Scientist: What surface does this minibinder cover? Its target is a putative lipoprotein from Prevotella, possibly just one domain of it.

The target sequence is MKNLFLLAFVILLSCSNKEQNYISIEQTMSDNPISLALDNDTVKYMDIPLAFLMSKTSSKRVVLSSSTYLCASDYTCAPHAWDFNGALFFNVNGKIVRTSDIEGLREMDKQQRKVLVYIRYQCFTPEFQKIVKSSIKLPQKSGIVKIGSVQELKKNNKELIENLLKHDSICFSFDYKDDFNEYCVGYVYLPVSVK

The 79-residue starting binder is MDKDKSRFFRDNIRFQKKHGLKLDDLSDEDKKAMGGRTPEEVLEMAEKSDDPEKQEKILEELLKVIIALMKIIAKKEQQ

This is the structural model for those sequences.
Amino acid sequence: MKNLFLLAFVILLSCSNKEQNYISIEQTMSDNPISLALDNDTVKYMDIPLAFLMSKTSSKRVVLSSSTYLCASDYTCAPHAWDFNGALFFNVNGKIVRTSDIEGLREMDKQQRKVLVYIRYQCFTPEFQKIVKSSIKLPQKSGIVKIGSVQELKKNNKELIENLLKHDSICFSFDYKDDFNEYCVGYVYLPVSVK
Amino acid sequence: MDKDKSRFFRDNIRFQKKHGLKLDDLSDEDKKAMGGRTPEEVLEMAEKSDDPEKQEKILEELLKVIIALMKIIAKKEQQ
Repeated sequence: MKNLFLLAFVILLSCSNKEQNYISIEQTMSDNPISLALDNDTVKYMDIPLAFLMSKTSSKRVVLSSSTYLCASDYTCAPHAWDFNGALFFNVNGKIVRTSDIEGLREMDKQQRKVLVYIRYQCFTPEFQKIVKSSIKLPQKSGIVKIGSVQELKKNNKELIENLLKHDSICFSFDYKDDFNEYCVGYVYLPVSVK
Repeated sequence: MDKDKSRFFRDNIRFQKKHGLKLDDLSDEDKKAMGGRTPEEVLEMAEKSDDPEKQEKILEELLKVIIALMKIIAKKEQQ
């Protein structure tokens, strides 16, 4: 565990030196609801929204591309599952939309943008089923149920949300124009925290 | 194929190439899952498929390989 944490930290330092001249990324408070997909008494998956504030630090063109979530435990999360595909999400007039829904949405044309990423935890073991059910009051039904934000779970179910996100990290990719007006690809790694 | 999905895979393949990763860096199990193809070749197969279930299975295997290669990059950067 400590070695994975130190490794993630080293990767972040290596990947972000040059990129900080173009974009700055900080995790912020996530107040969008966590969703559970229920099949009667079974939790099929949990979608956790994480929020990031992205600040343009260059006058050059910067275009957001994708995210890759690195889960500390291989079997507890699949953040790149088929429904989200490493996509970036935005709040546009009160509606959450993904980058492919609107042409030009990936362009950093503002100084700052709040970006959402959805992390899907699936393939829950019986042990995780018990932990989730004992931690959260679930309705007896099938379908998608919203159970509160990361911020709300931090207050009410701290151990659960901390165990899900602990030691995780995320990598954002973006395109930028360098000092010679050539298109380049940049990468920014961040550790994930419970916010 | 979904544009966000295609972009995700292309971003990761490009990142791994930038770090000098090759198919031979994979475990024997991951190489077998690729069928002797590069990640780029597998992605092209998925993009050309007209069967959504077949496309999804191909991309599922590719995703496992991408995550494995990312972990190798993390180890190389530590050295």

Colleague: It covers strands rich in serine, threonine and tyrosine, along with neighboring loops, mainly using its first and fourth helices. The structures and binding effects discussed here are inferred by computation, not observed. Each binder mutant is compared with the baseline, the best design so far.

Scientist: What does D4L/E60D/A74F do?

Colleague: In helix 1, binder D4 forms a salt bridge with target R98 and hydrogen bonds to T99 and S100. In helix 4, E60 rests on target W82, and A74 on target L7 and I11. The mutant is predicted to be severely damaging, with no reliable placement on the target. Leucine cannot replace aspartate's polar bonds, a plausible cause, though the other mutations may contribute.

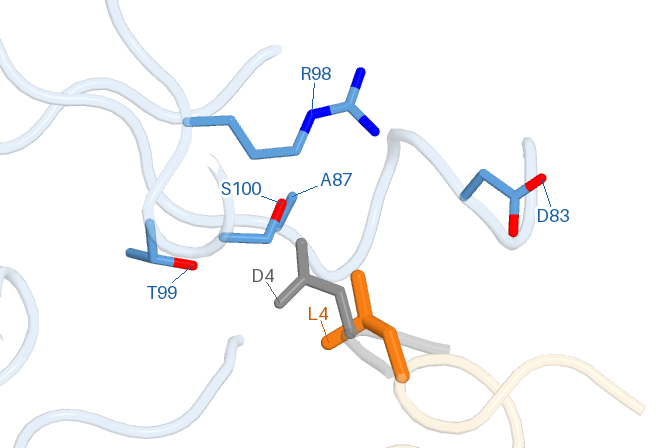
D4L is shown with the old side chain gray, the new one orange, and target residues including R98, T99 and S100 blue. Dashes in these pictures mark polar contacts in a single prediction; some don't hold up in repeat predictions, and the text doesn't count them.

Scientist: How about D11N/N12M/F15Y/G35Q?

Colleague: Binder D11 hydrogen bonds to target S65, S66 and S173, and N12 to target T68. F15 lies against target Y187 and Y189, while the binder's loop residue G35 has no lasting contact. This set is also predicted to be highly damaging. No dependable binding mode emerges, perhaps because helix 1's hydrogen bond network is disturbed.

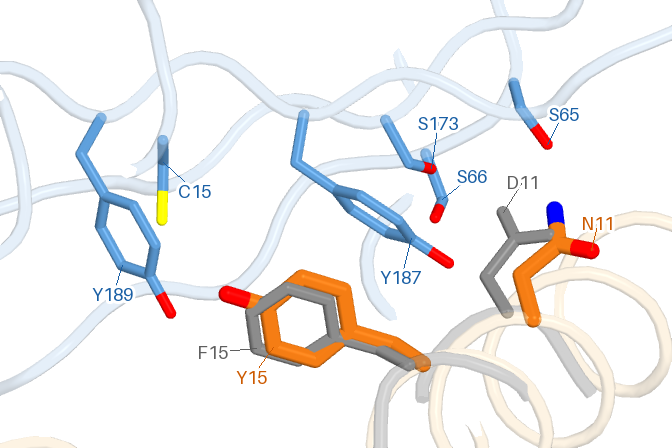
F15Y and D11N are overlaid on the baseline pose near target S65, S66, Y187 and Y189.

Scientist: And N12H/R37K?

Colleague: Binder N12 bonds to target T68, whereas R37 sits in a binder loop without a steady partner. The pair is predicted to be strongly damaging, leaving the pose uncertain. Suspicion falls on position 12, where a rigid ring may fit less well than an amide.

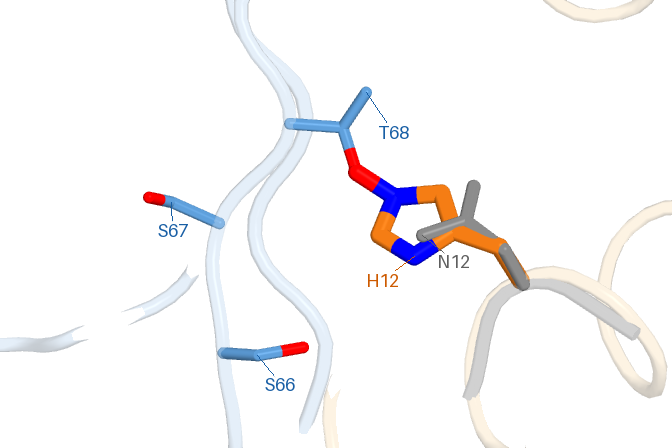
N12H appears beside target S66, S67 and T68.

Scientist: What happens with I67Y/M70N/A74Y, all in helix 4?

Colleague: Binder I67 touches target H80, M70 touches target L70, and A74 meets target L7 and I11. The combination is predicted to be advantageous and becomes the baseline. Y67 now lies on target P79 and Y74 on target L70, which binder N70 only grazes. The larger aromatic surfaces may outweigh two losses: binder R14's salt bridge to target D175 and binder E77's hydrogen bond to target S14.

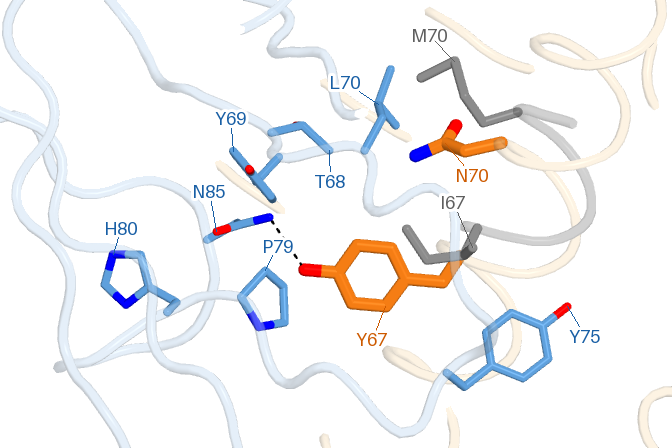
I67Y and M70N are drawn with target T68, L70, P79 and H80.

Scientist: What about F8W/K18H?

Colleague: Binder F8 nestles against target T68, F84, N85 and G86, while K18 brushes target E19 and Y187. These mutations are predicted to be advantageous, and both are kept. W8 touches target G86 and hydrogen bonds to the S67 backbone, and H18 settles on target Y187. Tryptophan's ring NH offers a donor that phenylalanine lacks, which may help. However, the pose also shifts, restoring binder R14's salt bridge and breaking binder D11's bond to target S173.

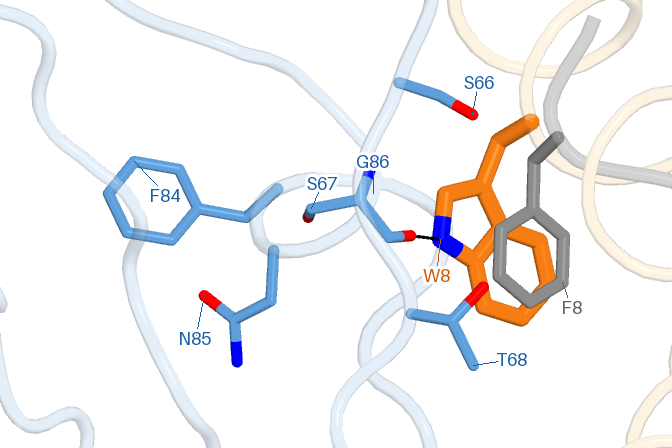
F8W is shown among target S67, T68, F84, N85 and G86.

Scientist: How does K5M/N12M/R14Y/N70Y fare?

Colleague: Binder K5 leans on target W82, N12 bonds to target T68, R14 pairs with target D175, and N70 skims target T68 and L70. The result is predicted to be severely damaging, without a trustworthy pose. Removing both a hydrogen-bonding amide and a paired charge from helix 1 is a likely explanation.

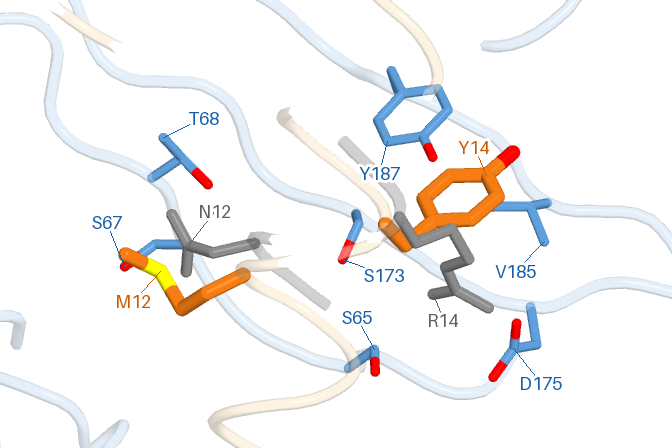
R14Y and N12M are overlaid on the baseline pose near target T68, D175 and V185.

Scientist: And N12D/L63Y/E77H?

Colleague: Binder N12 bonds to target T68, L63 contacts target P79, and E77 has no steady partner. This mutant is predicted to be damaging. Yet D12 bonds to target T68 and N85, Y63 spreads over target A78, H80, W82 and N85, and H77 reaches target Y189. The cost may lie in the added charge at position 12, or in hydrogen bonds lost from binder D4 and W8.

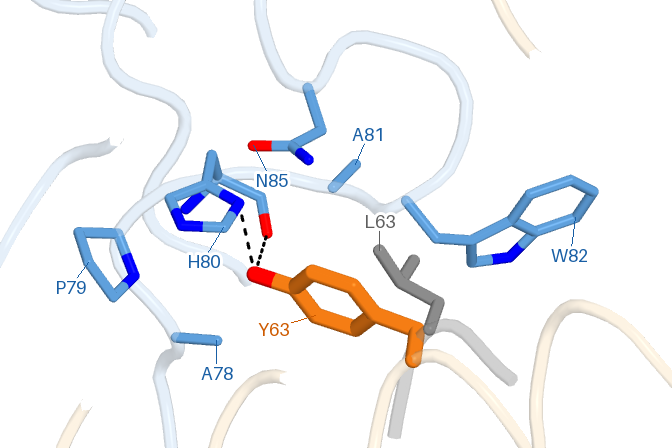
L63Y appears with target A78, P79, H80, W82 and N85.

Scientist: What comes of K5L/R14I/F15M?

Colleague: Binder K5 touches target W82, R14 engages target D175 and V185, and F15 covers target T68, L70, C171, Y187 and Y189. The change is predicted to be very damaging. L5 keeps its neighbor and M15 retains both target tyrosines, but I14 hardly reaches the surface. Losing arginine's length and charge, with narrower packing at position 15, could account for it.

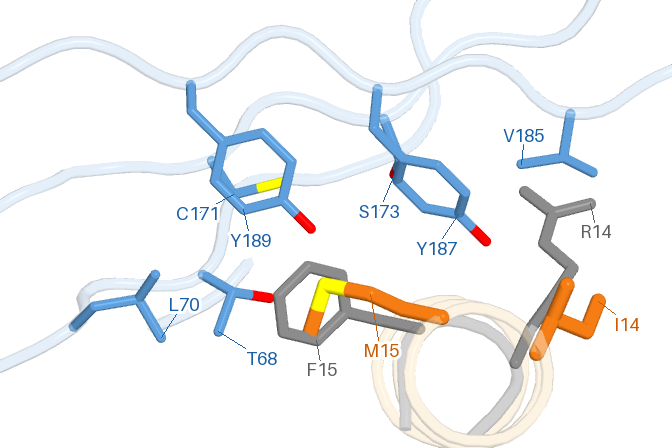
F15M and R14I are drawn near target V185, Y187 and Y189.

Scientist: What about S6R/F15L/L69F/Q78N?

Colleague: Of these binder residues, only F15 consistently contacts the target, on that same patch. The set is predicted to be advantageous, so all four enter the baseline. L15 fits against target T68, C171 and Y187, N78 grazes target H167 and S169, and R6 and F69 find no steady partner. Elsewhere, binder R10 and D11 gain hydrogen bonds to target S65 and S173, respectively. Compact leucine may let helix 1 seat better, but its contribution is not isolated.

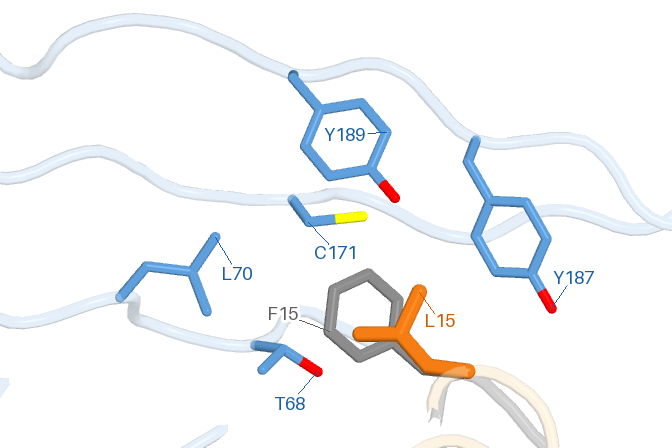
F15L is shown against target T68, C171, Y187 and Y189.

Scientist: What does N70L/Y74A/E77L do?

Colleague: Binder N70 rests on target L70, and E77 on target Y189. Y74 covers target L70, C71 and A72 and bonds to the H167 backbone. The mutations are predicted to be tolerated, with essentially no change, so the baseline stays. Alanine still touches target L70, while the leucines contact target T68, L70 and Y189. Their packing may offset the missing ring, or the tyrosine may matter less than its contacts suggest.

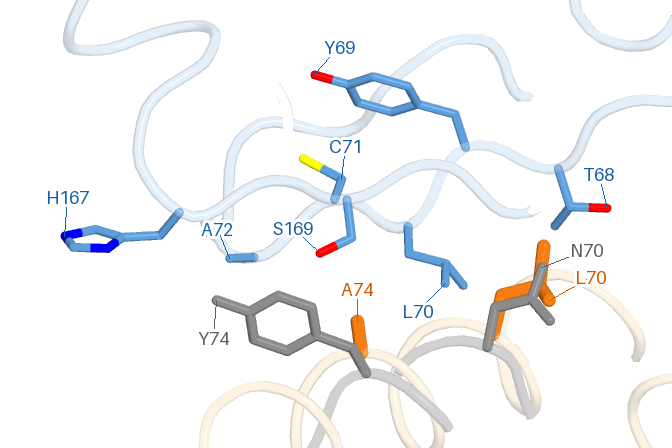
Y74A and N70L appear beside target T68, L70, C71, A72 and H167.

Scientist: And R14P/I73V/Y74H?

Colleague: Binder R14 holds its salt bridge to target D175, while I73 and Y74 both lean on target L70. This trio is predicted to be strongly damaging. H74 makes hydrogen bonds to target L70, H167 and S169, and V73 meets target Y189, but P14 merely brushes target Y187. Proline removes the charge and lacks the backbone NH a helix needs, making it the likeliest culprit.

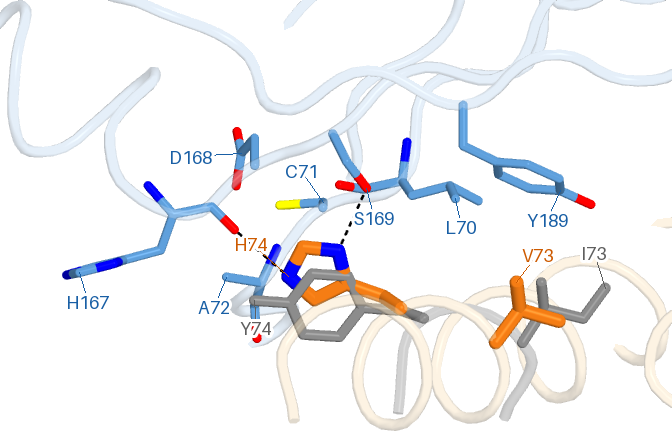
Y74H and I73V are drawn with target L70, H167, S169 and Y189.

Scientist: How does R14K/H18E/H19L/E77L turn out?

Colleague: Binder R14 pairs with target D175, H18 lies on target Y187, and H19 hydrogen bonds to target Y189, which binder E77 also touches. The mutant is predicted to be damaging. K14 contacts target V185 without the salt bridge, E18 makes only glancing contacts, and both leucines meet target L13. Positive charge alone may not replace arginine's forked tip, though losing the histidines could also matter.

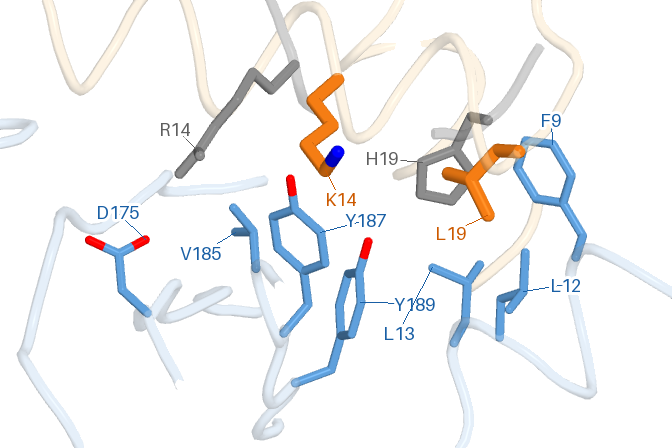
R14K and H19L are shown with target F9, L12, L13, D175, V185 and Y189.

Scientist: What about L15Y/Y67T?

Colleague: Binder L15 sits on target T68, C171 and Y187. Y67 lies along target C77, A78 and P79, bonding to that loop's backbone. The pair is predicted to be damaging. Y15 keeps the same neighbors, but T67 loses hold of the loop, and binder D11 and H19 each lose a hydrogen bond. Threonine is probably too short, and tyrosine may crowd helix 1.

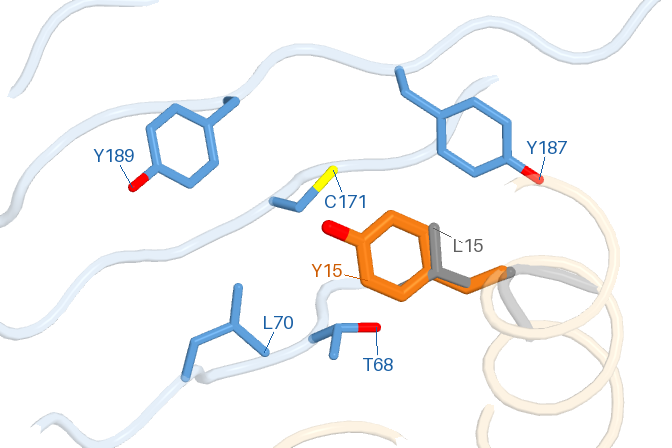
L15Y appears among target T68, C171, Y187 and Y189.

Scientist: And K5L/L63R?

Colleague: Binder K5 has no stable contact in this baseline, and L63 only skims target P79 and H80. Both together are predicted to be tolerated, a neutral result that is not carried forward. Neither new side chain steadily engages the target, which probably explains the indifference.

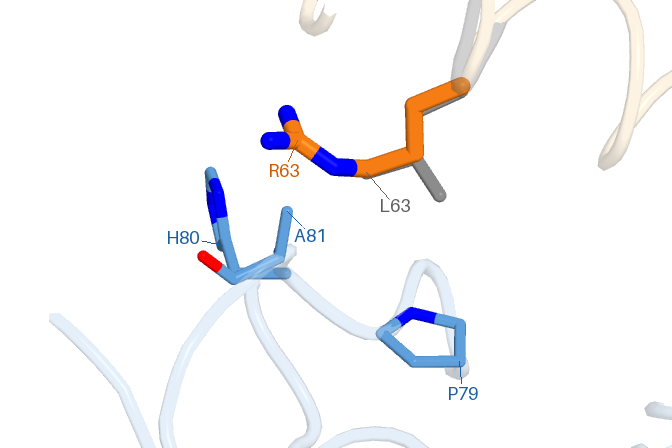
L63R is drawn near target P79, H80 and A81.

Scientist: What happens with D2E/N12Q/E60A?

Colleague: The binder's loop residue D2 pairs with target R98, N12 bonds to target T68, and E60 touches target H80. This set is predicted to be tolerated, leaving the baseline unchanged. E2 keeps the salt bridge and adds a bond to target S100, and Q12 still bonds to target T68. Preserving the acid and amide may cushion the losses, which include position 60's contact and binder D4's salt bridge.

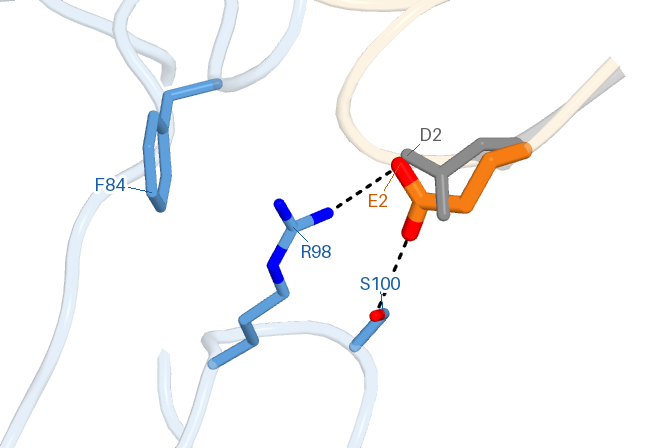
D2E is shown beside target F84, R98 and S100.

Scientist: How about D4I/W8F/L15Y/Y74F?

Colleague: Binder D4 engages target R98, T99 and S100, and L15 sits by target Y187. W8 and Y74 bond to the target backbone at S67 and H167, respectively. The combination is predicted to be severely damaging, and no convincing pose remains. Stripping several hydrogen-bonding groups at once is a likely cause.

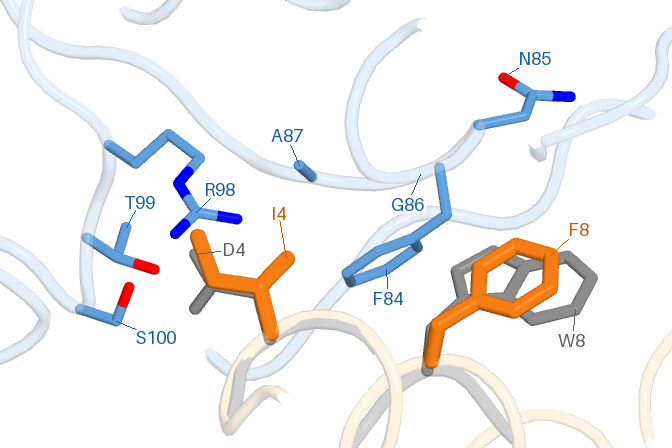
W8F and D4I are overlaid on the baseline pose near target N85, G86, R98 and S100.

Scientist: Which design is best overall?

Colleague: It combines I67Y/M70N/A74Y, F8W/K18H and S6R/F15L/L69F/Q78N. Together these are predicted to be highly advantageous over the start, with a confidently modelled interface.

Its sequence is MDKDKRRWFRDNIRLQKHHGLKLDDLSDEDKKAMGGRTPEEVLEMAEKSDDPEKQEKILEELLKVIYAFNKIIYKKENQ

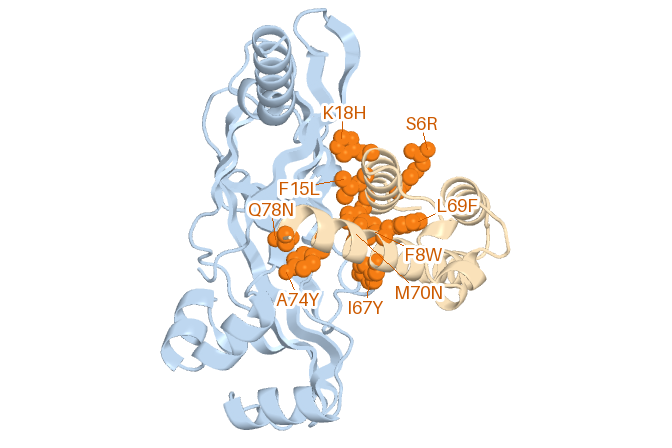
The final complex shows the target in pale blue and the binder in pale orange, with side chains changed from the start as orange spheres.

Scientist: So what does this target want from a binder?

Colleague: The predictions favor a largely polar helix 1, though grouped mutations make each assignment an inference. They favor aspartate at binder position 4 for target R98, T99 and S100, tryptophan at 8 for the target S67 backbone, and aspartate at 11 for the target serines. Position 12 suits an amide facing target T68, and 14 an arginine facing target D175. Leucine at 15 and histidines at 18 and 19 cover the patch around target Y187 and Y189.

In helix 4, they favor tyrosine at 67 against the target's C77 to P79 loop, plus packing around target L70, with some freedom at binder positions 70, 74 and 77. They disfavor mutants with hydrophobic residues at 4, non-amides at 12, tyrosine at 15 or replacements for arginine at 14, even when new contacts appear elsewhere.